# Mutating a nanobody against an NADPH-dependent FMN reductase

The target was an NADPH-dependent FMN reductase from Pseudomonadota, possibly a single domain of it: MDLAALDDIPLYNADLDGDSPPASVAQLKAAIAGADGLVICSPEYNYGIPGVLKNAIDWASRPGFASPLKGKPALIMTASPGTAGGVRAQAQIRDALAATLARPLVRQHIAIAGVASRMQDGRLTDAPTLDFIRAGLADLIEEIRWLRTARPQQA

The starting binder was a 124-residue nanobody: QVQLQESGGGLEQAGDSLRLSCAASGLTLSDRGNGWFRQAPGKEREFVAYITRNGRLTYYTNSVKGRFTISRDNAKNTVYLQMNSLKPEDTAVYYCARYKYYTYSEDPDDIDYWGQGTQVTVSS

A model of the two together, with the target as the first chain:
């Protein structure tokens, strides 16, 4: 599993979207293209996803209908300090991924409410929450396996 | 024992074409991205081309764009570099490379396995 940093990705600008994209964009797109699946973890800020995440999706969705996101299975996890666990961020991510022709998993959403009380020393320690996350990761792995047996080798 | 073996190098005239192959043993190439680097006499090893583990995305250094094509055949555990419209500036030892990580990089330090190299010489 590779972890992708989003903070060095410049703001999307169609004028920069050509044959020689910024290096951080090329790295993001190559990582997504080569991955069997994605795990997208997001807080909810102001009823939505952080600008850096939306920006990464905007870049990774290029070129339209032929991007590295096309056909990519994705597990979505959201968290909030309040009672809802980022349900609006969930909706935003799923809507954006649908536009990119990605494959967000159809399953019970991983939306972690009261996230501060489930953390200790910067780590998630709540056992029921960890078990729920592990079940989501298992579902992602199973979806990846299914797609490998159903899909012909890509050229 | 891991080995990457390049083949297909040789002496060509400017404007000619050449195809390099890189076959792996002891290692499944499709576990990571792959690339080609080259080293001219007296110069540092430089990035030429990159391909993702599944072949979906490729990148090239500017001087070879439109002339070189990287490809892979994962069933044969092999990566290729098709070099068209060769120039004397393409003269170098060409190295097959396997990346440490899933992501693109032009930095030789991000390579975990190198081939032995194959000489390409282009005369004017």
């Amino acid at each position: 599993m590779d972890l992708a940093a989003l903070d060095d990705i410049p703001l999307y600008n169609a004028d920069l979207d050509g044959d020689s994209p910024p290096a951080s964009v090329a790295q993001l797109k190559a990582a997504i293209a080569g991955a069997d699946g994605l795990v997208i973890c997001s807080p909810e800020y102001n009823y939505g996803i952080p600008g850096v995440l939306k920006n990464a999706i905007d870049w990774a969705s290029r070129p339209g209908f032929a991007s590295p996101l096309k056909g990519k299975p994705a597990l979505i996890m959201t968290a909030s300090p309040g009672t809802a666990g980022g349900v609006r961020a969930q909706a935003q991510i799923r809507d954006a991924l649908a536009a990119t022709l990605a494959r967000p998993l159809v399953r019970q959403h991983i939306a972690i409410a009261g996230v501060a009380s489930r953390m200790q020393d910067g780590r998630l320690t709540d056992a029921p929450t960890l078990d729920f996350i592990r079940a989501g990761l298992a579902d992602l792995i199973e979806e990846i396996r299914w797609l490998r047996t159903a899909r012909p080798q890509q050229a | 024992q891991v080995q990457l073996q390049e083949s297909g190098g040789g002496l060509e005239q400017a404007g000619d074409s050449l195809r390099l192959s890189c076959a792996a043993s002891g290692l499944t190439l499709s576990d990571r991205g792959n690339g080609w680097f080259r080293q001219a006499p007296g110069k540092e090893r430089e990035f030429v081309a990159y391909i993702t583990r599944n072949g979906r995305l490729t990148y090239y250094t500017n001087s070879v764009k439109g002339r070189f094509t990287i490809s892979r055949d994962n069933a044969k555990n092999t990566v290729y570099l098709q070099m068209n419209s060769l120039k004397p500036e393409d003269t170098a030892v060409y190295y097959c490379a396997r990346y440490k990580y899933y992501t693109y990089s032009e930095d030789p330090d991000d390579i975990d396995y190198w081939g032995q190299g194959t000489q390409v010489t282009v005369s004017s």

Numbering runs sequentially along each chain and follows no antibody scheme. All structures and binding effects here are model predictions, and experiments might show something different.

The site centred on a target helix bearing Ala26, Gln27, Lys29, Ala30, Ala33 and Gly34. The binder's CDR2 loop (including positions 50 to 59) lay against this stretch, with its Arg53 forming a salt bridge to target Asp36. CDR3 (including positions 101 to 105) reached target Asp2, Ala26 and Gln27. Each mutant was made from the best design so far, called the template, and compared with it. Mutations always refer to the binder.

## 1. R56Y + Y104V

This mutant underperformed the template in silico. In the template, binder Arg56 hydrogen-bonded to the backbone of target Ser67 and Lys70, while binder Tyr104 rested against Ala26 and Gln27. The mutations removed a long, charged donor and shrank an aromatic contact. The mutant could not be placed reliably on the target, and either change may have been responsible.

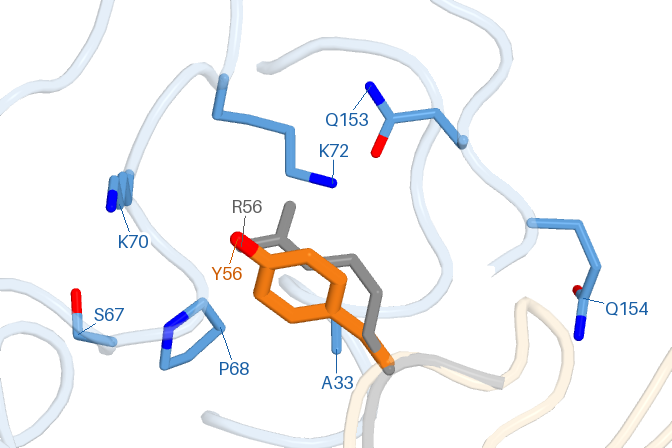
R56Y near target Ser67, Lys70 and Lys72, with the old side chain in gray, the new one in orange and target residues in blue. Here and below, any dashes link polar atoms that lie close in one sampled model; the description keeps to bonds found in a majority of the models.

## 2. L57Y

L57Y was predicted to be deleterious. Binder Leu57 had nestled against target Lys29, Ala30 and Ala33, a good match for an aliphatic side chain. With tyrosine, the binding mode became uncertain. The larger ring may not have been accommodated in this particular template.

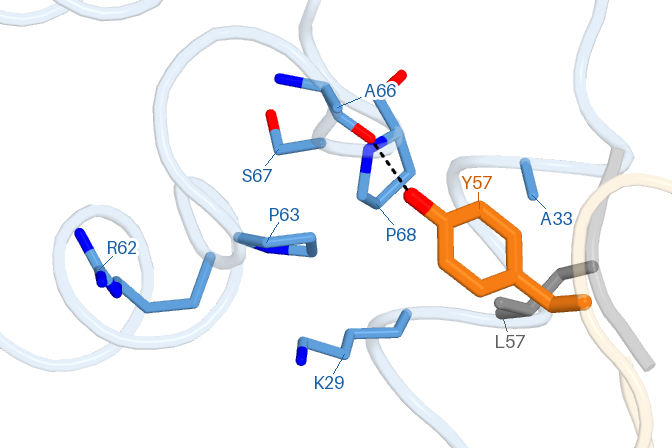
L57Y with target Lys29, Ala33 and Pro68.

## 3. R56D

The R56D mutant was inferior by the score. Binder Arg56 sat near the like charge of target Lys72, so an acid might seem attractive. However, aspartate is short and cannot donate arginine's hydrogen bonds to the target backbone. No dependable complex emerged, suggesting that charge reversal alone was insufficient.

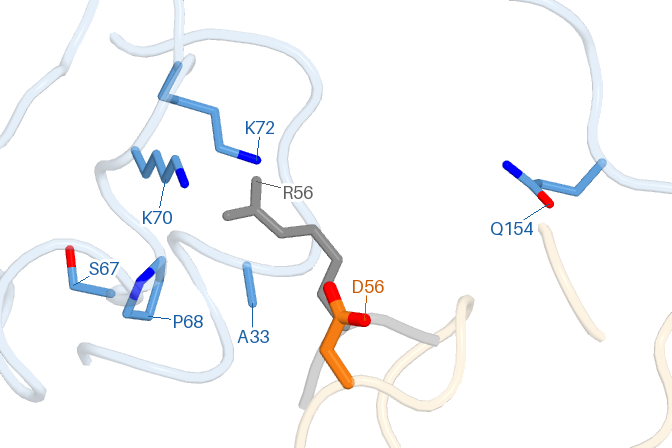
R56D with target Ser67, Lys70 and Lys72.

## 4. L57I + Y102F

Together these mutations underperformed in silico. Isoleucine moved the branch point of binder residue 57, beside the target helix, closer to the backbone. Phenylalanine removed the hydroxyl of binder Tyr102, which had touched target Asp2 and hydrogen-bonded to it through the main chain. The mutant's placement was unresolved, so contacts could not explain why such conservative changes lost ground.

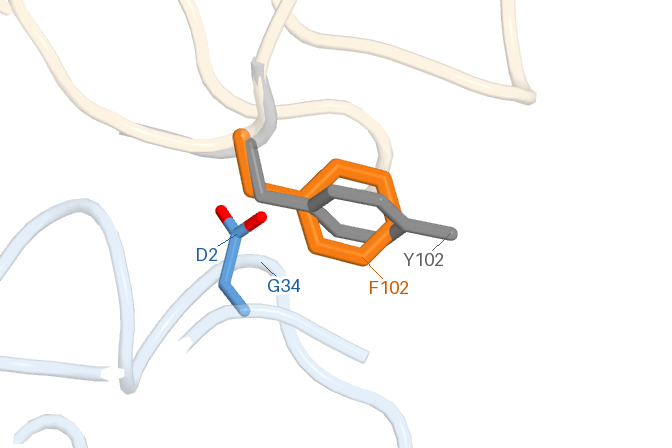
Y102F, laid onto the template's pose, with target Asp2 and Gly34.

## 5. R56P + L57M

The pair was predicted to be deleterious. Proline removed the hydrogen bonds of binder Arg56 and restricted the CDR2 backbone, while methionine put a more flexible chain where Leu57 had met the target helix. Either could have unsettled the loop, but there was no trustworthy structure to inspect.

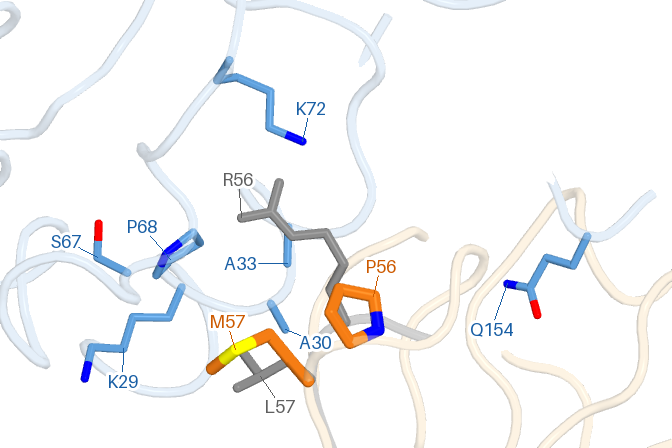
R56P and L57M with target Lys29, Ala30, Ala33 and Ser67.

## 6. N54G

By the score, N54G was inferior to the template. Binder Asn54 had hydrogen-bonded to the backbone of target Ala33. Glycine has no side chain to offer and makes loops more flexible. The mutant found no well-defined position, consistent with asparagine helping to anchor CDR2.

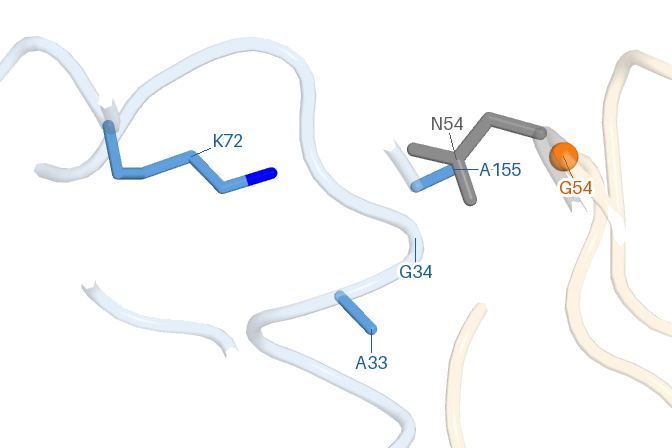
N54G with target Ala33, Gly34 and Lys72.

## 7. T52I + G55D

This combination underperformed in silico. Binder Thr52 had lain against target Ala30, whereas Gly55 had no persistent contact. Isoleucine may have crowded the helix, or aspartate may have hindered a turn that relied on glycine. The predicted complex was too uncertain to distinguish these possibilities.

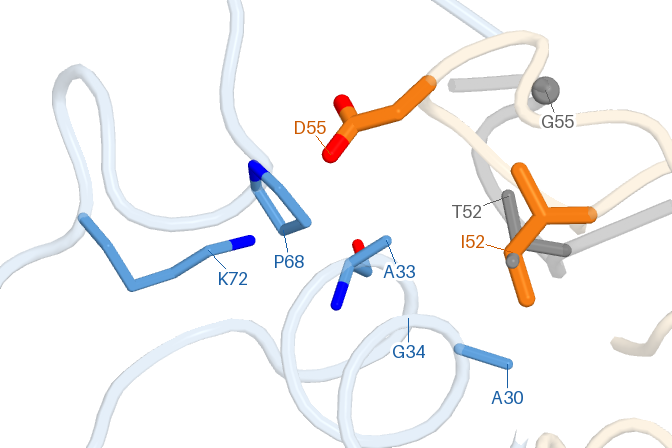
T52I and G55D with target Ala30, Ala33 and Gly34.

## 8. R56G + Y104E

A deleterious effect was predicted for this mutant. Glycine stripped away the binder side chain that reached target Ser67 and Lys70. Glutamate replaced the ring beside target Ala26 and Gln27 with a charge, which is generally costly to bury. No reliable binding mode remained, and the two effects could not be separated.

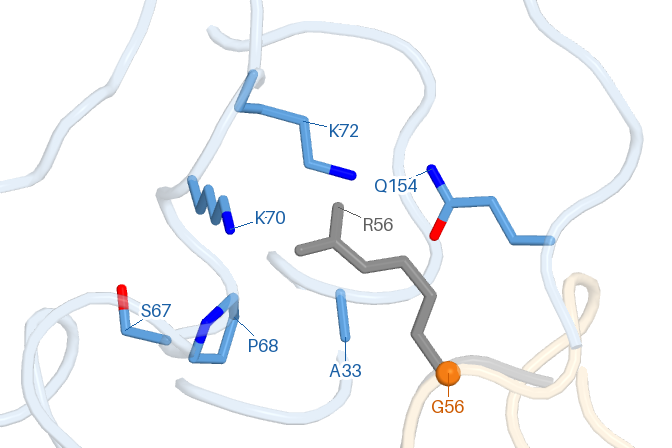
R56G, laid onto the template's pose, with target Ser67, Lys70 and Lys72.

## 9. G55N + L57Q

The double mutant was inferior by the score. Asparagine added a side chain at binder position 55, which had no lasting target contact. Glutamine put a polar amide where Leu57 had covered target Ala30 and Ala33. Lost hydrophobic contact was a plausible cause, though the mutant's orientation was too doubtful to confirm it.

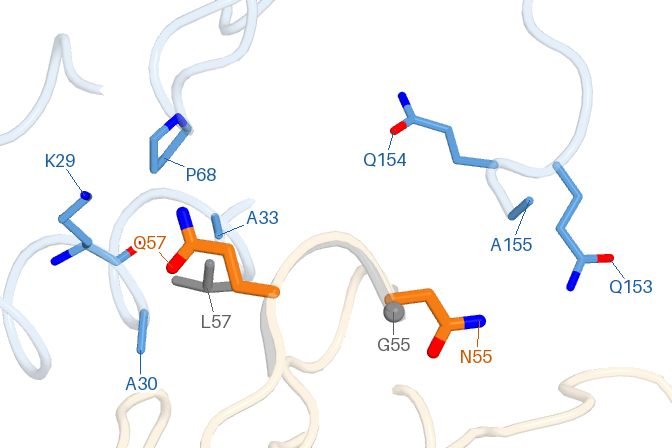
G55N and L57Q, laid onto the template's pose, with target Lys29, Ala30 and Ala33.

## 10. Y50F + R56I

This mutant outperformed the template in silico. Binder Phe50 kept the contact with target Ala30 without a hydroxyl. Ile56 gave up arginine's hydrogen bonds, and its proximity in charge to Lys72, and settled against target Ala33. Meanwhile, binder Tyr102 lost its hydrogen bond and close contact with Asp2.

Arginine was therefore dispensable in this setting. Branched isoleucine may have suited Ala33 better than the earlier replacements, but Y50F could also account for the gain. Both mutations were carried forward.

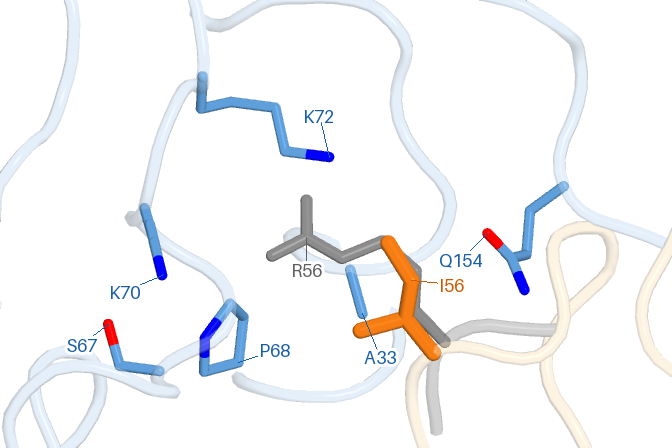
R56I with target Ala33, Ser67, Lys70 and Lys72.

## 11. Y101K + Y102M

These CDR3 mutations were predicted to be beneficial. Binder Tyr101 had made no sustained contact, and Lys101 now brushed target Asp2. Tyr102 had grazed Asp2 and Ala30, and Met102 extended this light contact to Gly34 and Ala35. A positive charge near an acid and a pliable neighbour might both help, but such faint contacts did not establish a cause. The mutant became the template.

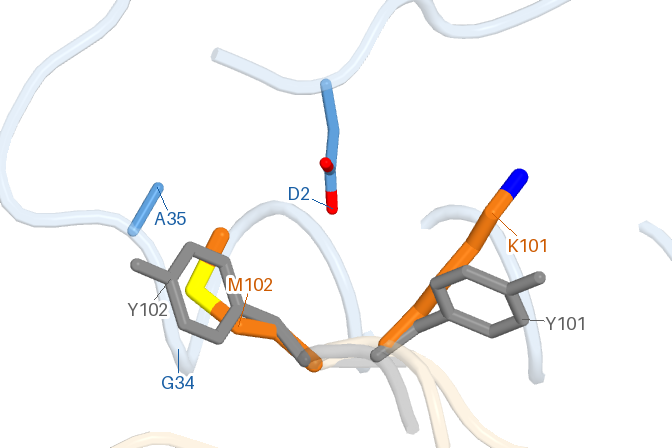
Y101K and Y102M with target Asp2, Gly34 and Ala35.

## 12. L57Y

On the updated template, L57Y was far inferior by the score. Binder Leu57 had still covered target Lys29, Ala30 and Ala33, and replacing it again left the complex poorly defined. The four mutations adopted so far were evidently not enough to accommodate the ring, so leucine stayed.

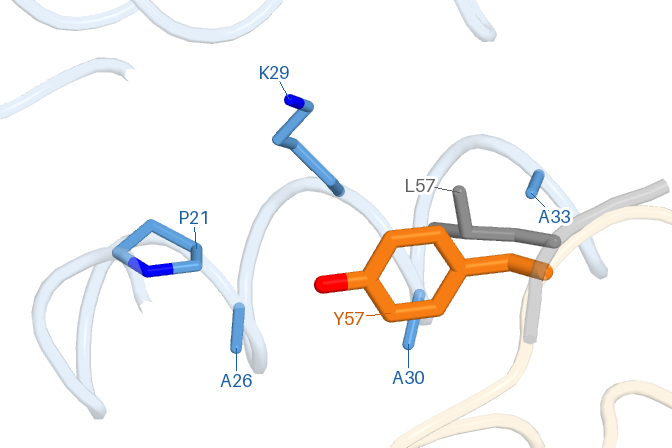
L57Y with target Ala26, Lys29, Ala30 and Ala33.

## 13. Y104F

The Y104F mutant outperformed the template in silico. Binder Phe104 kept tyrosine's contacts with target Ala26 and Gln27 and added Ala30. Nearby, binder Thr103 also met Ala30, while Met102 gained a main-chain hydrogen bond to Asp2 and firmer contact with Gly34.

Because only a hydroxyl was removed, the gain could be assigned to this mutation. A fully nonpolar ring probably let CDR3 sit closer to the alanine-rich helix. Phe104 was retained.

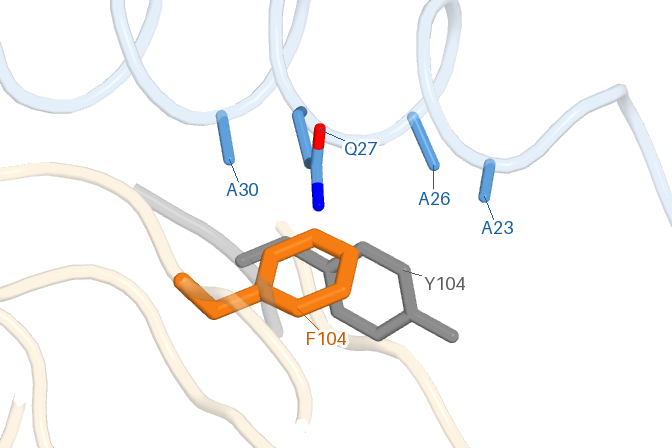
Y104F with target Ala23, Ala26, Gln27 and Ala30.

## 14. L57Y + S105T

This pair was superior by the score. In this template, binder Leu57 touched target Lys29 and Ala33, whereas Tyr57 lay along Ala26, Lys29 and Ala30. Thr105, like serine before it, only skimmed target Gln27. Binder Met102 lost its close contact with Gly34.

Tyrosine at 57 had been unfavorable twice, and this mutant differed from mutant 12 only by Phe104 and Thr105. One or both may have shifted the binder so that the ring could lie along the helix. Both new mutations entered the template.

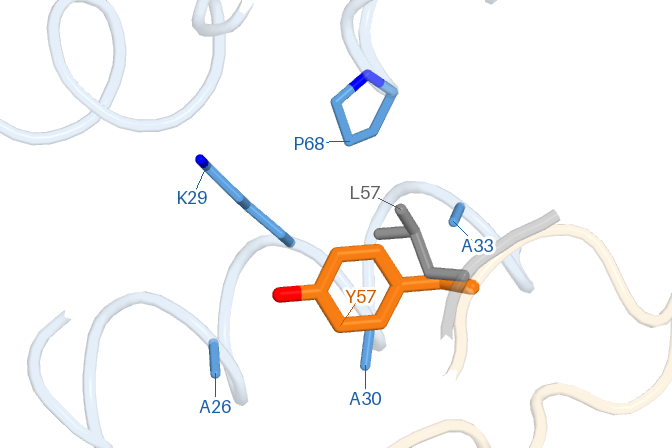
L57Y with target Ala26, Lys29, Ala30 and Ala33.

## 15. F50Y + F104V

These mutations were predicted to be strongly deleterious. Binder Tyr50 still touched target Ala30, and Val104 still reached Ala26, Gln27 and Ala30. Binder Thr103 lost its contact with Ala30, while Ile56 regained one with Ala33.

Such modest contact changes did not explain the large drop. Valine may have covered the helix less fully than a ring, or the restored hydroxyl may have been awkward to bury. Neither mutation was kept.

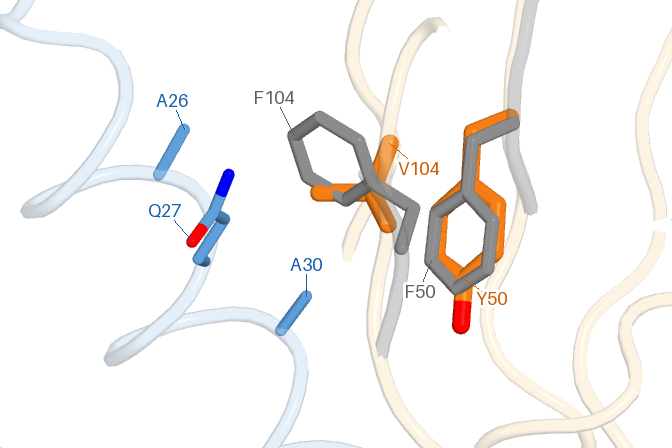
F50Y and F104V with target Ala26, Gln27 and Ala30.

## The final design

Mutant 14 was the best overall, carrying Y50F + R56I + L57Y + Y101K + Y102M + Y104F + S105T. It far outperformed the starting nanobody in silico, although its predicted interface was only moderately confident.

Its sequence was: QVQLQESGGGLEQAGDSLRLSCAASGLTLSDRGNGWFRQAPGKEREFVAFITRNGIYTYYTNSVKGRFTISRDNAKNTVYLQMNSLKPEDTAVYYCARYKKMTFTEDPDDIDYWGQGTQVTVSS

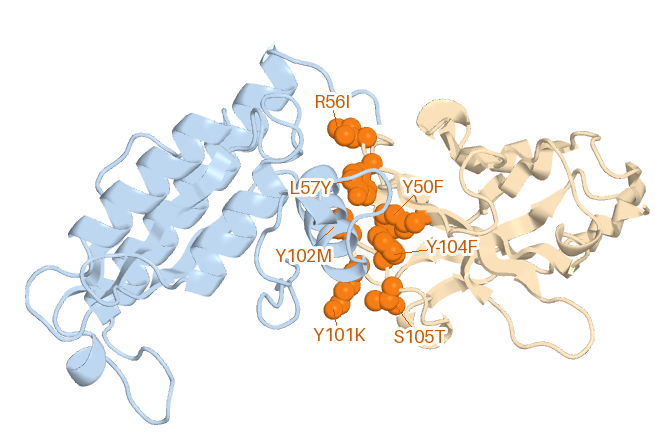
The whole final complex, with the target in pale blue, the binder in pale orange and side chains that differ from the start as orange spheres.

## What this target wants from a binder

The predictions favored broad, largely nonpolar cover for the target helix around Ala26 and Ala30. Binder Phe50, Tyr57, Tyr59 and Phe104 supplied rings, with the smaller Thr52 and Thr103 alongside. The clearest evidence was for phenylalanine over tyrosine at 104. Tyrosine at 57 was favored only with Phe104 and Thr105 present, and leucine was preferred before that.

Polar groups secured the edges. Binder Arg53 paired with target Asp36 and bonded to the Gly34 backbone, while Asn54 and Thr103 bonded to the backbone of Ala33 and Gln27, respectively. Framework Lys65 reached target Asp19 and Ser20, and Lys101 and the Met102 main chain met Asp2. Of these, only Asn54 was tested alone.

The predictions argued against glycine at binder position 54 and aspartate at 56, where isoleucine was acceptable. Replacing Gly55, putting glutamine at 57, or putting valine or glutamate at 104 also looked unfavorable, though each was tried only alongside another mutation.